# Substitutions in a nanobody against Streptococcus ADP-ribose pyrophosphatase

The target is ADP-ribose pyrophosphatase from Streptococcus.

Target sequence: MIFHNGAVCVLAVTDEQKLILVKQYRKAIEAVSYEIPAGKLEVGENTDPVAAALRELEEETAYTGKLELLYDFYSAIGFCNEKLKLYRASDLTKVENPRPQDEDETLEVLEVSLEEAKELIQSGHICDAKTIMAVQYWELQKK

Starting nanobody, numbered sequentially along its chain: QVQLVESGGGLVQPGRSLRLSCAASGYITTPKRMAWYRQAPGKQRELVASIRRRGRANYADSVKGRFTISRDNGKNTVYLQMNSLKPEDTAVYYCNVDDDDYWGQGTQVTVSS

Backbone model:
Amino acid sequence: MIFHNGAVCVLAVTDEQKLILVKQYRKAIEAVSYEIPAGKLEVGENTDPVAAALRELEEETAYTGKLELLYDFYSAIGFCNEKLKLYRASDLTKVENPRPQDEDETLEVLEVSLEEAKELIQSGHICDAKTIMAVQYWELQKK
Amino acid sequence: QVQLVESGGGLVQPGRSLRLSCAASGYITTPKRMAWYRQAPGKQRELVASIRRRGRANYADSVKGRFTISRDNGKNTVYLQMNSLKPEDTAVYYCNVDDDDYWGQGTQVTVSS
């Protein structure tokens, strides 16, 4: 029995230079965290993690795009074997008429500029490693 | 604060059905993933089923075709319809939100003649 199948996450930047984040309550810190779209790989999804990442991006944000693997890394190697695959999305488009959603779902997705993302890191709203890594990668690409 | 309250367990004969529910209160956002796990005495907790915000479900092979997971996002509640119950389904069932390491008391399901 496998305790952890790993996870996928997506750095998605729109043509308007906005990073796509989702709000997620995290019991471990008892707070809402602003994070790049991410999801646990379910049993059997390890064979096609790109497809899983696209599904996660679409389900969480209504965007789709082309994915390129940036990093494949352990999130907490000292005591957990969880691996994350961080993808970069390009050619982002919004899926027309996604599954029905209520008004609260639109409040759970943010699109922020690089400067706004950096402010969110300083304020602690972005406080997780994969998201900080994604913001830093994005900033380096703009150099 | 957040709270997970499982209910709907009981003692039933093989072949019967039960419906579990779990209310997740105190969450500010709609959970991305809700799930049912179970733990039999002396065994590790195992995933039974999971469901994403928009309804995509995944099932352990041992329950596929017999169990159905569903959720009500307006109530932050997840359900497990368990049909054709077998003695090997006997366990404490726990719900889980967003893969957090946080667990409620669970609800006991016992399938016995």

Every structure here, and every gain, loss or lack of change, is a computational estimate rather than a measurement.

## CDR2 and its neighbouring loops

What happens when the starting binder, the first reference, takes R to A at position 54 in CDR2, with D to W at position 98 and D to Q at position 100 in CDR3?

Prediction: The trial is predicted to be damaging. Binder R54 had hydrogen-bonded to target E59, R99 and Q101, which alanine's side chain cannot do. The variant cannot be placed reliably, so the cause stays unclear.

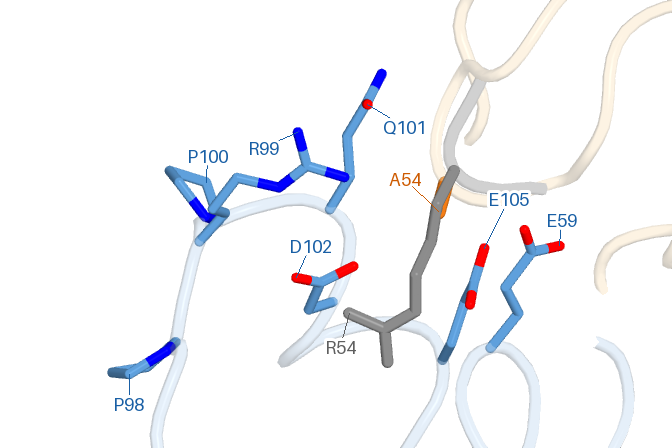
R to A at position 54 near target E59, R99 and Q101, with the old side chain gray, the new one orange and target residues blue. These views use one predicted model apiece and draw its polar contacts as dashes; the description keeps to bonds found in a majority of the models.

What about T to R at position 30 in CDR1, with R to K at position 52 and N to F at position 58 in CDR2?

Prediction: These substitutions are predicted to be advantageous and become the reference. Binder R30 adds salt bridges to target D102 and D104, while F58 reaches target E45 as well as E42. Binder K52 keeps the salt bridge to target E56, though not that to E42. Added charge pairing and a broader ring surface may both help.

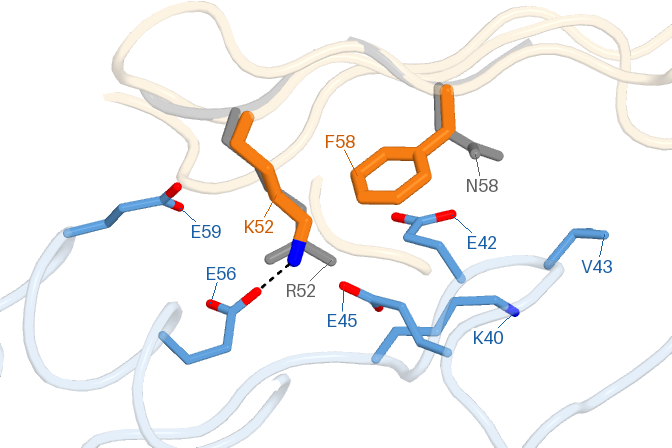
R to K at position 52 and N to F at position 58, near target E42, E45 and E56.

How does the binder respond to R to N at position 56 in CDR2 and D to N at position 99 in CDR3?

Prediction: The pair is predicted to be damaging and is dropped. Binder R56 had salt bridges to target E45, E56 and E59, whereas N56 only rests against E59. Binder N99 stays beside target K40 without its salt bridge. Lost charge pairing is the likely cost.

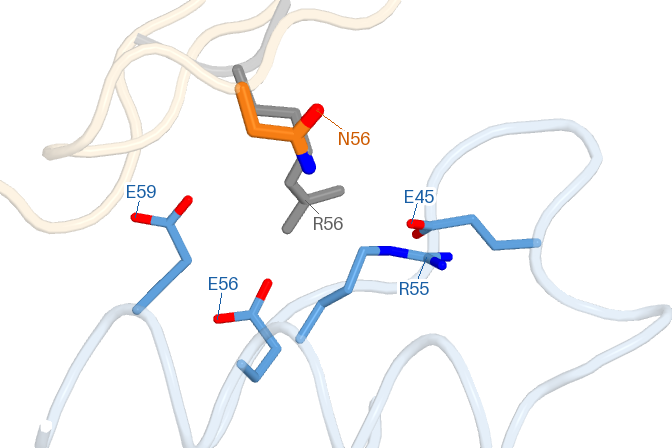
R to N at position 56, near target E45, R55, E56 and E59.

What follows from T to L at position 29 in CDR1 and R to Y at position 56?

Prediction: This trial is predicted to be tolerated, with little change, and the reference stays. Binder L29 loses the hydrogen bond to target Y25's backbone but touches Q24. Binder Y56 trades its salt bridges for hydrogen bonds with target R55 and E59. It also removes a positive charge beside R55, which may offset the losses.

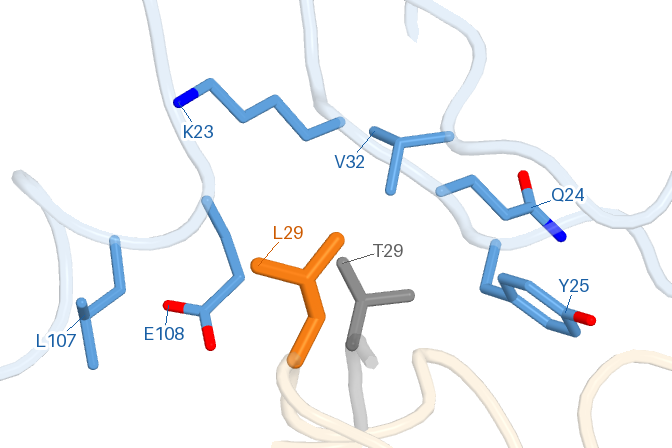
T to L at position 29, near target K23, Q24, Y25 and V32.

How do R to L at position 53 and R to V at position 54, both in CDR2, fare?

Prediction: Together they are predicted to be advantageous and are carried forward. Binder L53 gives up a salt bridge to target E108 but lies along E105, T106 and L107. Binder V54 keeps contact with target E59 and adds P100. Compact nonpolar side chains may fit this loop surface better than long arginines.

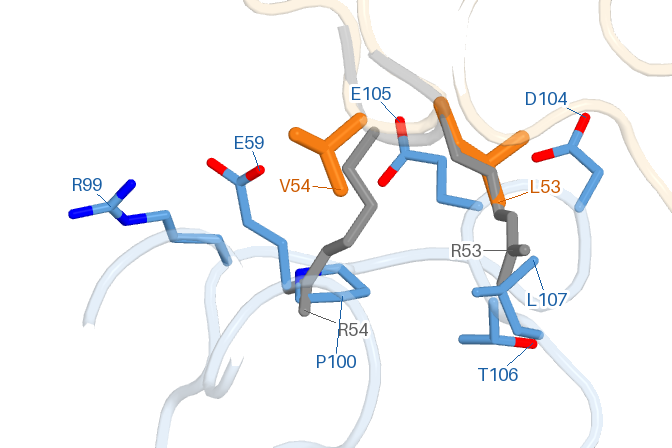
R to L at position 53 and R to V at position 54, near target E59, P100 and E105 to L107.

## The CDR3 edge and the CDR2 face

What comes of P to F at position 31 in CDR1 and D to E at position 99?

Prediction: The combination is predicted to be damaging and is set aside. Binder E99 keeps aspartate's bonds to target H4 and K40, and F31 only grazes target L107. Binder I28 loses target Y25 and V32, so replacing the rigid proline may disturb CDR1, though the contacts do not settle this.

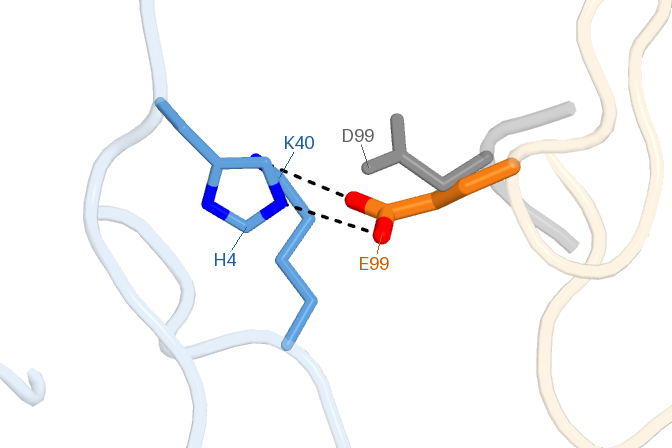
D to E at position 99, near target H4 and K40.

What if R to S at position 33 in CDR1 joins V to Q at position 54 and D to A at position 100?

Prediction: This set is predicted to be damaging and is not kept. Binder S33 loses arginine's salt bridge to target E42, and A100 hardly reaches target K27. Binder Q54 gains a hydrogen bond to target E59's backbone but leaves P100, and apparently cannot make up the difference.

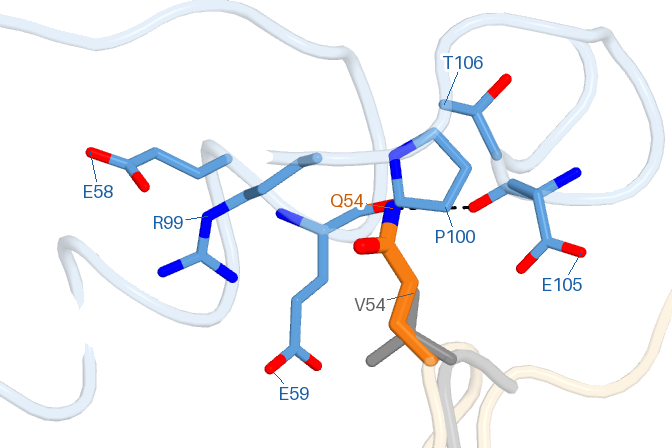
V to Q at position 54, near target E59, P100 and E105.

What is the effect of R to F at position 56 and Y to F at position 59, both in CDR2?

Prediction: The effect is predicted to be severely damaging, so the reference stands. Binder Y59 had only brushed target V43, which makes position 56 the likelier cause. There, phenylalanine touches target R55 but offers neither arginine's salt bridges nor tyrosine's hydrogen-bonding hydroxyl.

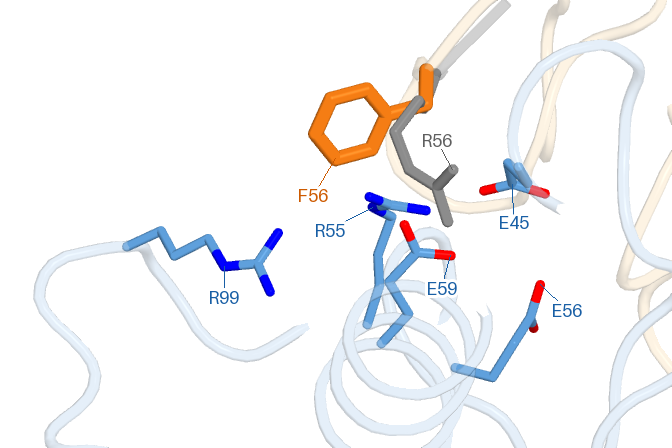
R to F at position 56, near target E45, R55, E56 and E59.

How does CDR2 take S to Y at position 50, K to Q at position 52 and L to Y at position 53?

Prediction: The trial is predicted to be highly damaging and is discarded. In the reference, binder S50 hydrogen-bonds to target E42, and K52 pairs with target E42 and E56. Lost charge and bulky rings could both interfere, but no dependable binding arrangement emerges to confirm either.

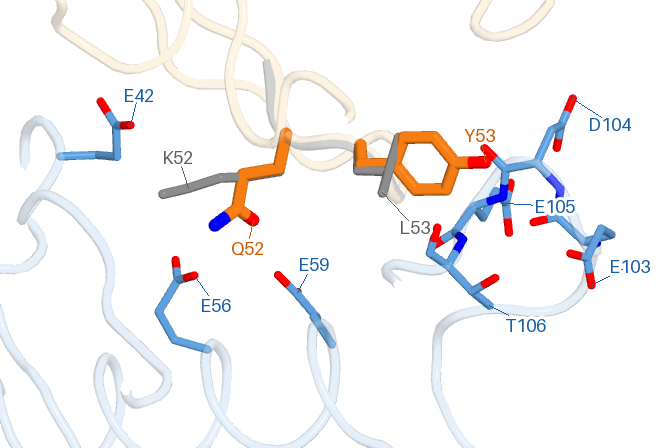
K to Q at position 52 and L to Y at position 53, laid onto the earlier pose near target E42, E56 and E105.

## CDR1 and its partner loops

What results from Y to V at position 27 in CDR1 and D to Y at position 99?

Prediction: Both together are predicted to be strongly damaging, and neither is kept. Binder V27 loses the contact its aromatic predecessor made with target Y25. Binder Y99 finds a hydrogen bond to target E42 but gives up the H4 hydrogen bond and K40 salt bridge. Either loss could matter.

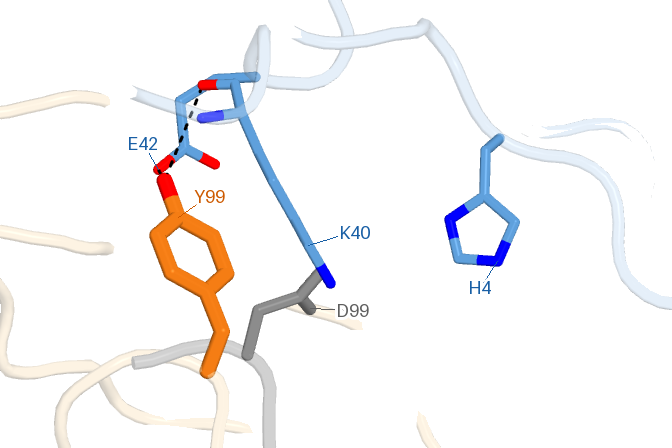
D to Y at position 99, near target H4, K40 and E42.

What about I to A at position 28 in CDR1 and D to E at position 100?

Prediction: This pair is predicted to be advantageous and forms the new reference. Binder A28 still touches target Y25, though no longer V32. Binder D100 had merely rested against target K27, while E100 also meets R26 and hydrogen-bonds to the target backbone at K27 and A28. Glutamate's extra reach plausibly contributes.

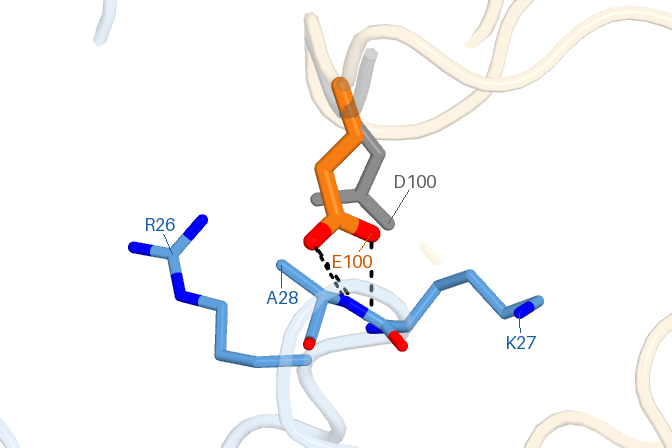
D to E at position 100, near target R26, K27 and A28.

What happens with R to L at position 30 and K to Y at position 32 in CDR1, plus D to N at position 99?

Prediction: These substitutions are predicted to be severely damaging and are dropped. Binder R30 had bonded to target D104's backbone, K32 to target Q24, A38 and E60, and D99 to target H4 and K40. Removing their charges may be responsible, but the variant's placement is too uncertain to tell.

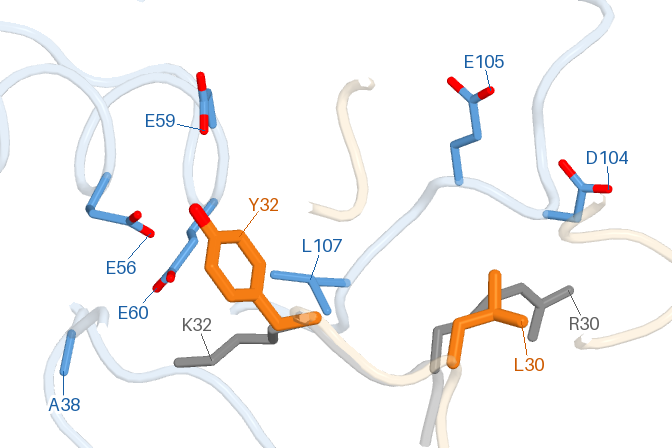
R to L at position 30 and K to Y at position 32, laid onto the earlier pose near target A38, E60 and D104.

How do A to Y at position 28, K to R at position 32 and K to I at position 52 fare?

Prediction: The trial is predicted to be highly damaging, leaving the reference unchanged. Binder I52 cannot replace lysine's salt bridges to target E42 and E56. Binder R32 keeps its charge but, like Y28, needs more room. With no trustworthy model of this complex, these explanations remain guesses.

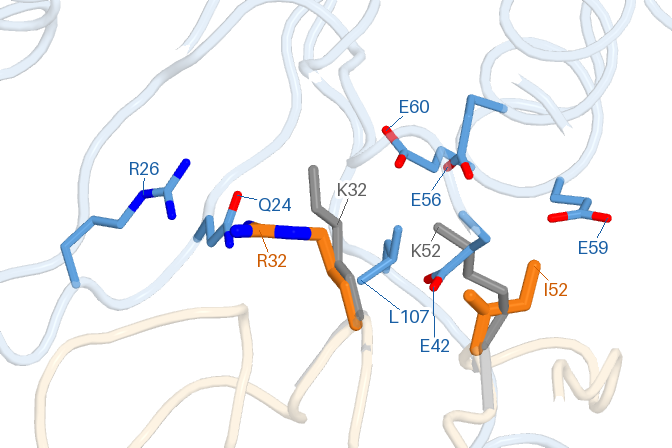
K to R at position 32 and K to I at position 52, laid onto the earlier pose near target Q24, E42, E56 and E60.

## CDR2 and the target's glutamate patch

What follows from R to Q at position 56 and F back to N at position 58?

Prediction: The pair is predicted to be strongly damaging and is not adopted. Binder Q56 touches target R55 but loses the salt bridges, and N58 keeps target E42 while losing E45. Binder K52 also loses its salt bridge to target E42, suggesting that the whole acidic patch is less well held.

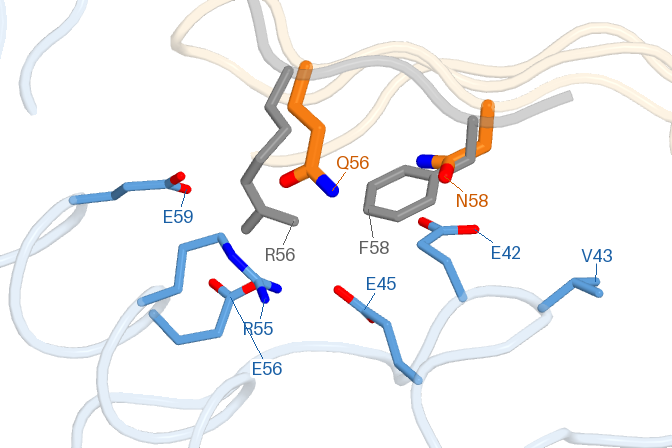
R to Q at position 56 and F to N at position 58, near target E42, E45, R55 and E59.

What comes of K to G at position 52 and E back to D at position 100?

Prediction: This trial is predicted to be severely damaging and is set aside. Binder G52 has no side chain to pair with target E42 and E56, and D100 loses the backbone hydrogen bonds to target K27 and A28. The binder shifts on the target, perhaps because both anchors are gone.

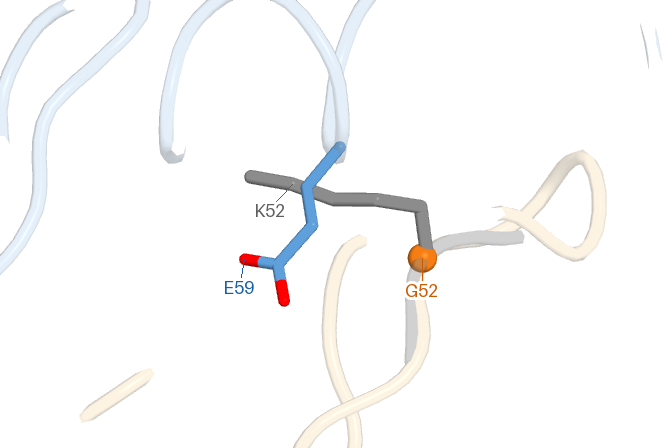
K to G at position 52 near target E59, with the old binder laid onto the new pose.

What if L to I at position 53, F to V at position 58 and D to Q at position 99 come together?

Prediction: The set is predicted to be damaging, and the reference remains. Binder I53 keeps leucine's contacts and adds target T106. The cost more likely lies with binder V58, which misses target E45, or Q99, which loses the bonds to target H4 and K40.

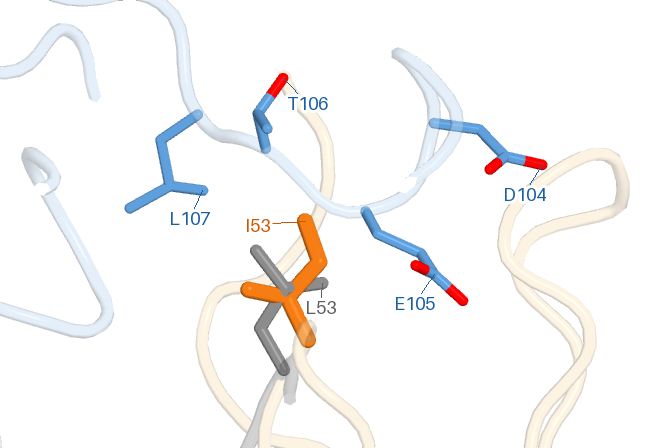
L to I at position 53, near target E105, T106 and L107.

How does the binder take T to Q at position 29 with R to Y at position 56?

Prediction: The combination is predicted to be highly damaging and is not kept. Binder Q29 loses contact with target Y25, and Y56 replaces its salt bridges with a hydrogen bond to target R99. Tyrosine was tolerated alongside L29 in an earlier reference, so its effect may depend on context, and neither substitution can be blamed alone.

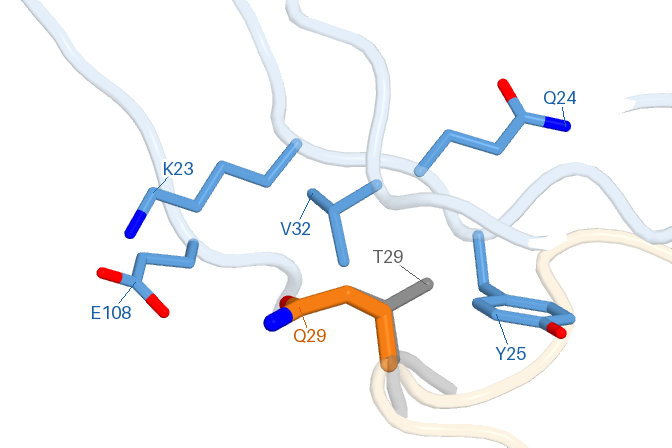
T to Q at position 29, near target K23, Q24, Y25 and V32.

## The whole interface

The best design is the last reference, which carries A28, R30, K52, L53, V54, F58 and E100. It is predicted to be far better than the start, with a confidently modelled interface.

Final sequence: QVQLVESGGGLVQPGRSLRLSCAASGYATRPKRMAWYRQAPGKQRELVASIKLVGRAFYADSVKGRFTISRDNGKNTVYLQMNSLKPEDTAVYYCNVDDEDYWGQGTQVTVSS

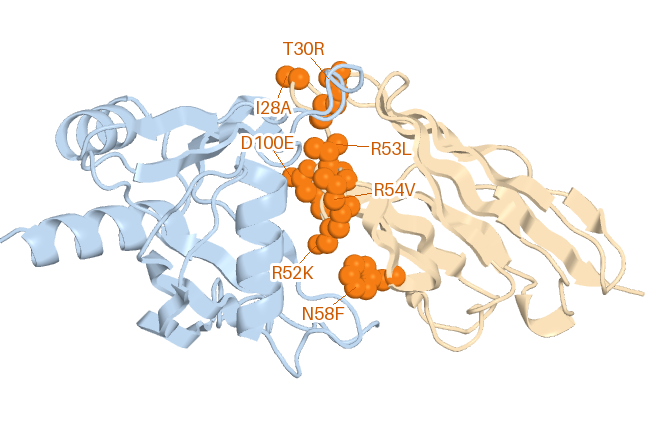
The final complex, with the target pale blue, the binder pale orange and side chains that differ from the start as orange spheres.

What does this target want from a binder? Every trial combines substitutions, so each positional preference is an inference.

The predictions favor positive side chains facing the target's acidic residues: binder K32 at E60, R33 and K52 at E42, and R56 among E45, E56 and E59, with R30 reaching the loop around target D104. In CDR3 they favor acids, with binder D99 at target H4 and K40 and the longer E100 at the backbone of target K27 and A28.

Around these, they favor compact nonpolar side chains at binder positions 53 and 54, a ring at 58, and binder Y27 and T29 against target Y25. They weigh against removing the charge at binder positions 32, 52 or 99, and against adding large rings at 28, 31 or 50. Replacing binder R56 is also risky, since only tyrosine was tolerated there, and only in one setting.